# Substitutions in a nanobody against a chemoreceptor zinc-binding domain

The target was a chemoreceptor zinc-binding domain-containing protein from Rhodobacterales.

Target sequence: MSDDGFREEITEAIRAHGAWKHRLRSAAMKNETDLPVQDICRDDRCRFGKWLAGVAPTERSRARLETVKALHSDFHKNAGMIAQKIADGNTAVAIAALDSEIYNAKSQQLTAALMEWKAQG

Starting nanobody, numbered sequentially rather than by an antibody scheme: EVQLVESGGGVVQPGGSLRLSCAASGFTISSNLMYWYRQAAGIERELIASILFEGTTVYVDSVKGRFTISRDNSENTMYLQMNSLRAEDTGLYYCATLLVLRGGARTVWGQGTLVTVSS

Modelled complex:
């Protein structure tokens, strides 16, 4: 895997996962009850998740890869729970969850780990 | 100012145990991604364990089942319990945290604590 391809995938992952707050808030404000919750909650349906599944671990990279996979999976589980609240019509609860310290911490932790991985290779 | 200070290293026989400590100051460990690394002579530092914001732990295969990462939020201290130690576990052990700063992220390292496993 080329350095340019690796860095490009990480950069896009940071952008895409950073955009989820706005996407879910917009969905809540529009009362989008037909959200694809089952896709949102899965870490293997987004571009980054598909890319991660194809990364071959080395002895040197295995712990890093598993750490990123865990952070990414946890992010999607939380996003899916919020999406479910929107689909159920509980939009005020969903917006409160998006503004929570829990959501922000999970998002920041994933972003920070991706930035670190990009910097270290 | 962010600082990490490791302690608890020493000389131990194969099969023995040690508990490493990583005292943190200048930030809250429960809100940050925390790591343990080790470095054997002549090779690069190796990430061996991580503890995530919500307490999820990740280990490299060579230490899984033998090493346990944990934290005490009231003491702002992370630990590495090392059991069933082997000669290949010998090395300098570092704790680290990833800080998110404006314009990027930066890894902060402790000074390291030496673990020697020999008979």
């Amino acid at each position: 895997m080329s350095d340019d391809g690796f860095r490009e995938e990480i950069t896009e992952a940071i952008r895409a996962h950073g955009a989820w707050k706005h996407r879910l808030r917009s969905a809540a404000m529009k009362n989008e009850t037909d959200l694809p919750v089952q896709d949102i909650c899965r870490d293997d349906r987004c571009r980054f998740g598909k890319w991660l599944a194809g990364v071959a671990p080395t002895e040197r990279s295995r712990a890093r890869l598993e750490t990123v996979k865990a952070l990414h999976s946890d992010f999607h589980k939380n996003a899916g729970m919020i999406a479910q609240k929107i689909a159920d019509g509980n939009t005020a609860v969903a917006i409160a969850a998006l503004d929570s310290e829990i959501y922000n911490a999970k998002s920041q932790q994933l972003t920070a780990a991706l930035m670190e991985w990009k910097a270290q290779g | 100012e962010v600082q990490l200070v490791e302690s608890g290293g020493g000389v131990v026989q194969p099969g023995g145990s040690l508990r490493l400590s990583c005292a943190a100051s200048g930030f809250t460990i429960s809100s940050n991604l925390m790591y343990w690394y080790r470095q054997a002579a002549g090779i690069e530092r190796e990430l061996i364990a991580s503890i995530l914001f919500e307490g999820t732990t990740v280990y490299v295969d060579s230490v899984k089942g033998r090493f346990t990462i944990s934290r005490d939020n009231s003491e702002n201290t992370m630990y590495l319990q090392m059991n069933s130690l082997r000669a290949e576990d010998t090395g300098l052990y570092y704790c680290a945290t990833l800080l998110v700063l404006r314009g990027g992220a930066r890894t902060v390292w402790g000074q390291g604590t030496l673990v020697t496993v020999s008979s």

Every structure and outcome here came from computational prediction, not from an assay.

## 1. Y35P/E54I

Think of Y35P/E54I as a large downgrade to predicted binding. In the binder's CDR1, Y35 had hydrogen-bonded to target R64 and E116, which proline cannot do. In CDR2, E54I removed a negative charge near target D74, but any relief was apparently outweighed. The variant could not be placed reliably on the target, and the starting design remained the current lead.

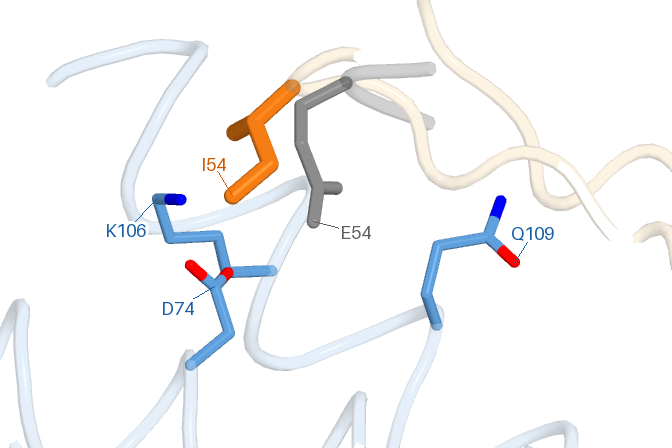
E54I beside target D74, K106 and Q109, with the old side chain gray, the new one orange and target residues blue. Each close-up shows one of several predicted models, with close polar atoms joined by dashes; the discussion ignores those that don't recur across predictions.

## 2. S50T

The S50T variant was predicted to bind the target worse. S50 in the binder's CDR2 had hydrogen-bonded to target T67. Threonine keeps the hydroxyl, so its extra methyl group may have crowded the site or turned the hydroxyl away, though no dependable pose showed this.

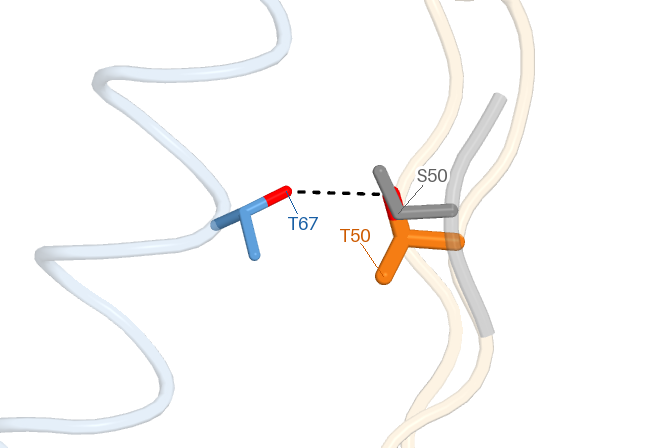
S50T beside target T67.

## 3. L33N/Y35S/S50T

L33N/Y35S/S50T yielded a binder expected to grip the target far less firmly than the current lead. Binder L33 had rested against target T67, while binder Y35 had reached target R64 and E116. Smaller polar residues probably served both CDR1 sites poorly, and S50T had already been unfavorable alone.

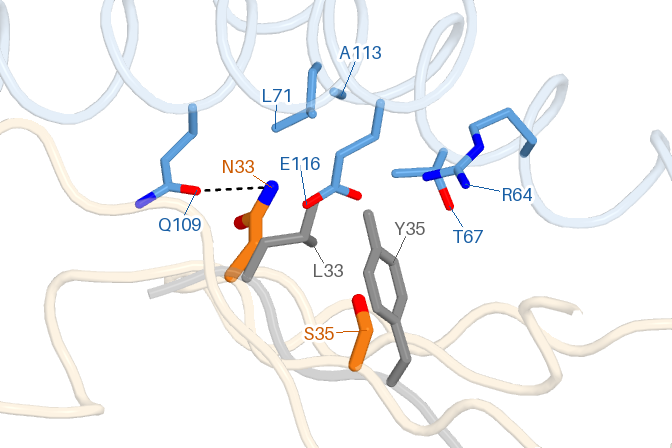
L33N and Y35S near target R64, T67, L71 and E116.

## 4. S50R/V58Y/T107I

The S50R/V58Y/T107I variant's predicted affinity decreased sharply. Binder S50 and V58 had both met target T67, with V58 also touching target E66, and arginine and tyrosine may have been too bulky against that helix. In CDR3, T107I removed the hydroxyl that had bonded to target E116.

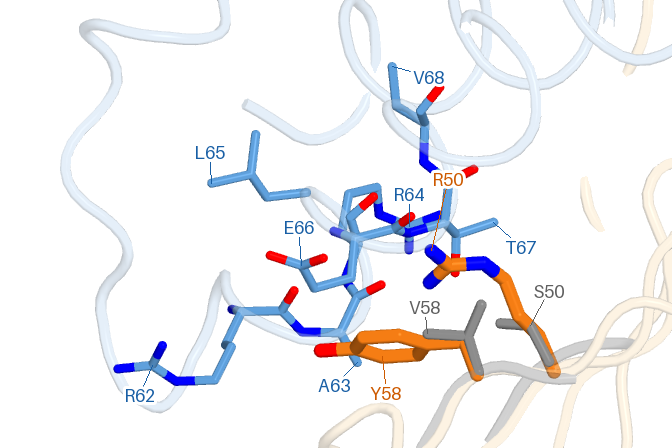
V58Y and S50R, laid onto the earlier design's pose, near target R64, E66 and T67.

## 5. L33Y/V58N/V100H

For L33Y/V58N/V100H, computed affinity was greatly diminished versus the current lead. Two aliphatic binder residues touching target T67 became a large ring at 33 and a polar amide at 58, either of which could have spoiled the fit. V100 in CDR3 had only grazed target Q108 and A112.

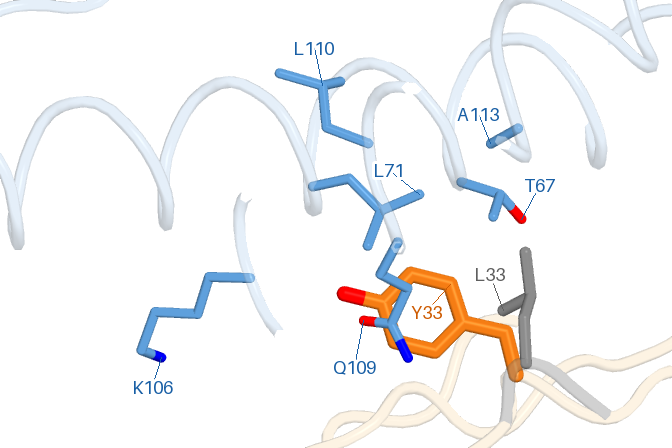
L33Y, laid onto the earlier design's pose, near target T67, L71 and Q109.

## 6. L33Y/L52N/E54S

L33Y/L52N/E54S was predicted to weaken binding. L52 in the binder's CDR2 had covered target A70 and L71, a nonpolar patch that asparagine would likely suit poorly. With L33Y also present and no reliable pose, the effect of removing binder E54's charge could not be separated out.

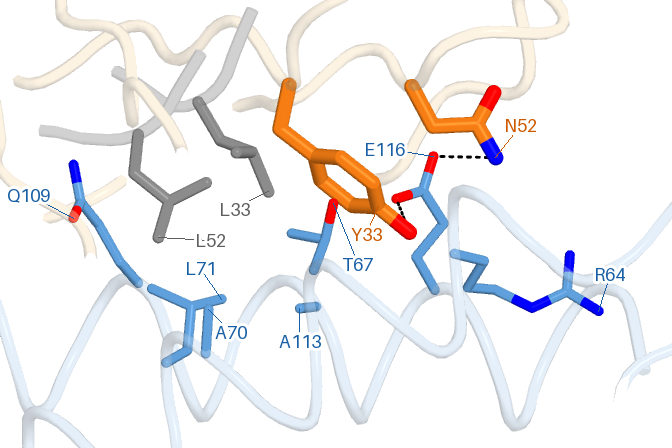
L33Y and L52N near target T67, A70 and L71.

## 7. E54G/A105V/T107S

Think of E54G/A105V/T107S as an upgrade to predicted binding. Binder G54 made no steady contact, but the like charge beside target D74 was gone. In CDR3, V105 packed against target A112 and M115, which alanine had scarcely reached, while S107 lost threonine's hydrogen bond to target E116. Less repulsion and fuller packing plausibly outweighed that loss, although neither was tested alone. This variant became the current lead.

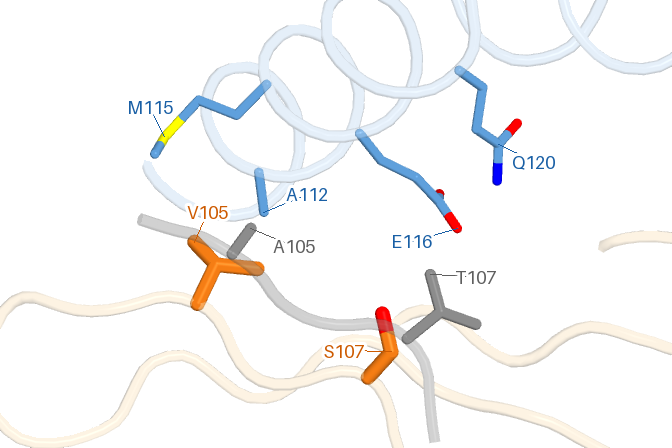
A105V and T107S near target A112, M115 and E116.

## 8. F53L/V100P/S107R

The F53L/V100P/S107R variant was predicted to bind far worse. F53 in the binder's CDR2 had lain against target A105 and K106, with a backbone hydrogen bond to target Q109. Binder V100 and S107 had made only glancing contacts, but proline could have distorted CDR3 and arginine could have crowded it. No trustworthy pose settled the cause.

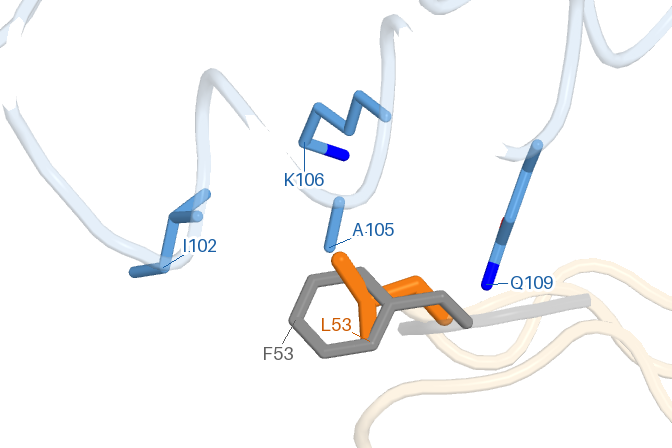
F53L near target I102, A105, K106 and Q109.

## 9. L33I/L52F

L33I/L52F yielded a binder modelled to grip much less firmly than the current lead. Binder L33 had only brushed the target in that lead, whereas L52 had sat against target A70 and L71. Both substitutions kept hydrophobic character, suggesting that shape mattered: isoleucine branches nearer the backbone, and phenylalanine is larger.

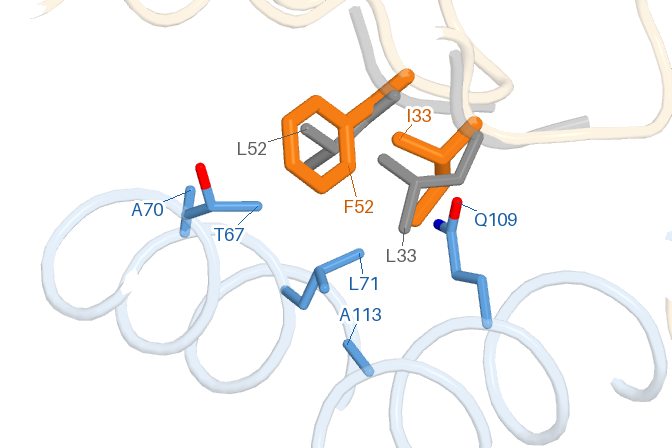
L52F and L33I, laid onto the earlier design's pose, near target T67, A70 and L71.

## 10. F53S/L98N/V100Q

The F53S/L98N/V100Q variant's computed affinity fell steeply. L98 in the binder's CDR3 had packed against target A112 and E116, and binder F53 against target A105 and K106. Three polar replacements probably stripped away much of the nonpolar surface facing this helix.

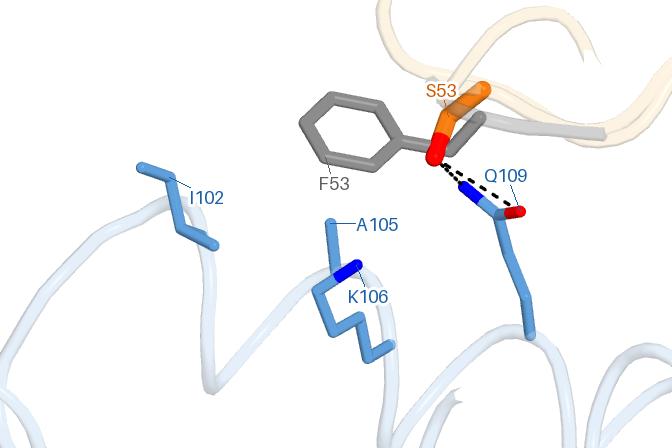
F53S near target I102, A105, K106 and Q109.

## 11. F53T/L98I

With F53T/L98I, predicted affinity dropped far below that of the current lead. Threonine put a hydroxyl where the binder's ring had met target A105 and K106, and isoleucine reshaped the side chain facing target A112 and E116. Either might have been responsible.

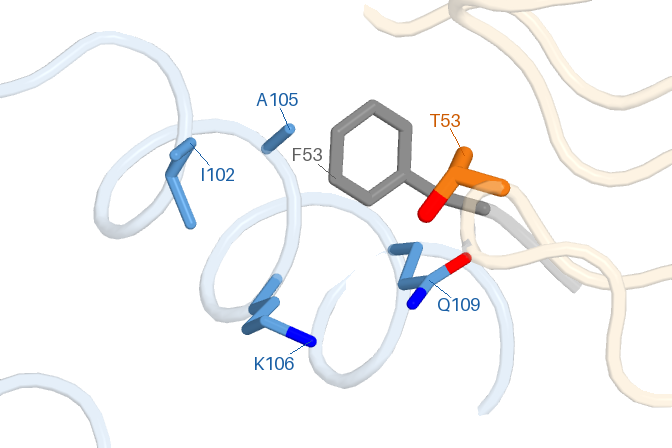
F53T, laid onto the earlier design's pose, near target A105, K106 and Q109.

## 12. F53N/V100Y/S107F

F53N/V100Y/S107F was predicted to weaken binding greatly. Binder position 53 again turned polar, while two lightly engaged CDR3 residues, near target A112 and E116, became aromatic. Lost packing and added bulk were both plausible causes, but the variant's pose was too uncertain to tell.

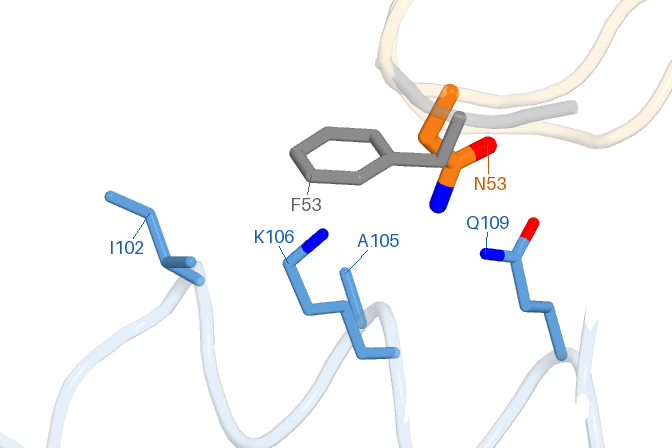
F53N near target I102, A105, K106 and Q109.

## 13. G54S/S107T

Think of G54S/S107T as a large upgrade to predicted binding. Binder S54 hydrogen-bonded to target D74, offering a donor where glycine had no side chain and glutamate a like charge. The restored T107, like serine before it, only skimmed target E116. Elsewhere, binder S31 gained a backbone hydrogen bond to target Q109, and binder V105 gained packing against target E116.

The contacts pointed toward S54, although the two substitutions were not separated, and serine there had not rescued variant 6. Both were carried forward in the current lead.

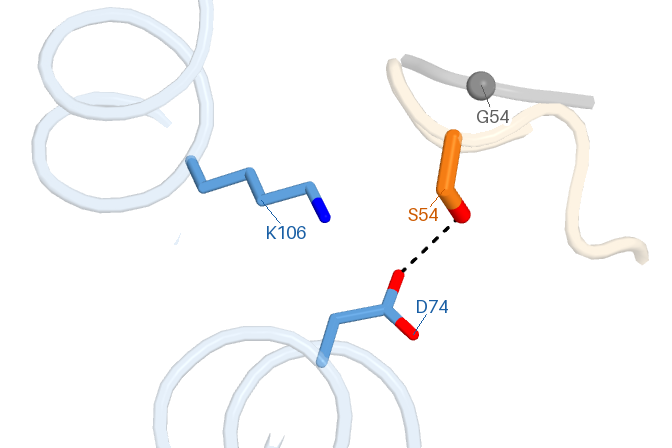
G54S beside target D74 and K106.

## 14. F53V

The F53V variant was predicted to bind the target better, and became the current lead. Valine gave up the ring's contact with target I102 but kept target A105 and K106, and it packed against target Q109 while retaining the backbone hydrogen bond there. Binder Y35 gained a hydrogen bond to target R64 and binder L98 reached target A113, while binder S31 and L33 lost their bond and packing, respectively, with target Q109.

A compact hydrophobic residue may have let the interface settle differently. The ring was evidently dispensable, so the earlier losses involving position 53 probably reflected the particular replacements or their companion substitutions.

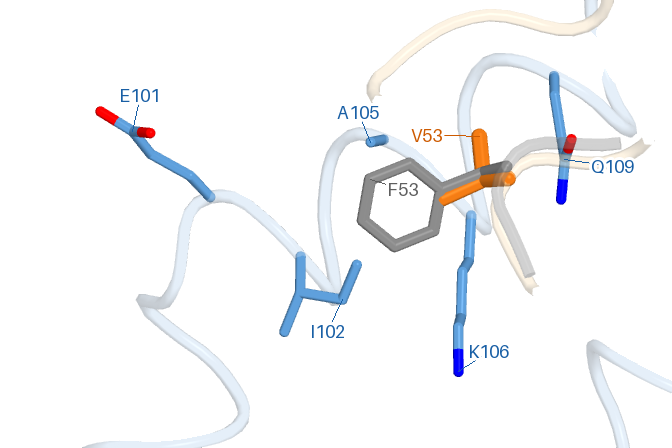
F53V near target I102, A105, K106 and Q109.

## 15. L33I/V53F/V105P

L33I/V53F/V105P yielded a binder expected to hold the target far less firmly than the current lead. V53F undid the preceding gain, and L33I altered a side chain resting on target L71. Proline may also have bent CDR3 where binder V105 had met target A112, M115 and E116.

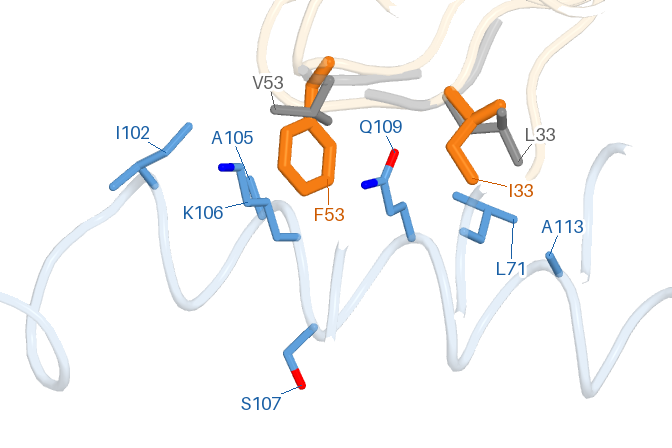
V53F and L33I, laid onto the earlier design's pose, near target L71, A105, K106 and Q109.

## 16. L52Y

The L52Y variant's predicted affinity decreased greatly. Binder L52 had fitted against target A70, L71 and D74, and tyrosine gave no credible pose. This single substitution suggested that an aromatic ring was too large for the site, consistent with variant 9.

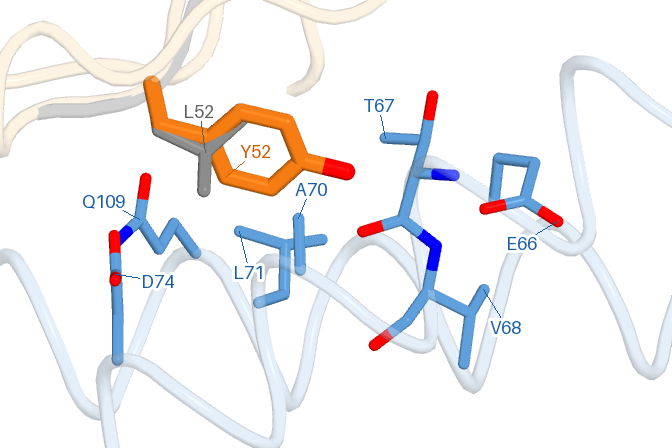
L52Y, laid onto the earlier design's pose, near target A70, L71 and D74.

## What the predictions favored

The best design was variant 14, which differed from the start by F53V/E54S/A105V and was predicted to bind far better.

Final sequence: EVQLVESGGGVVQPGGSLRLSCAASGFTISSNLMYWYRQAAGIERELIASILVSGTTVYVDSVKGRFTISRDNSENTMYLQMNSLRAEDTGLYYCATLLVLRGGVRTVWGQGTLVTVSS

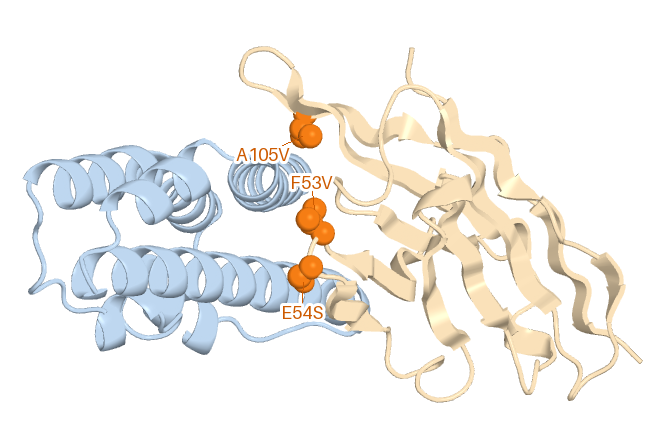
The final complex, with the target pale blue, the binder pale orange and side chains that differ from the start as orange spheres.

The predictions favored modestly sized aliphatic side chains against the target's helices: binder L52 on target A70 and L71, V53 on target A105, K106 and Q109, and L98 and V105 around target A112. Binder L33 and V58 added packing on target L71 and T67, respectively.

Around these, the favored design had hydroxyl groups, with binder S54 bonding to target D74, S50 to target T67, and Y35 to target R64 and E116. The binder's framework residues Y37, E44 and L47 engaged the region of target R60 to R64 but were never varied.

Single substitutions gave the clearest preferences on the binder: serine over threonine at 50, leucine over tyrosine at 52, and valine over phenylalanine at 53. Combined substitutions argued more tentatively against a negative charge facing target D74, polar residues at the packing positions, and prolines or extra bulk in the contacting loops.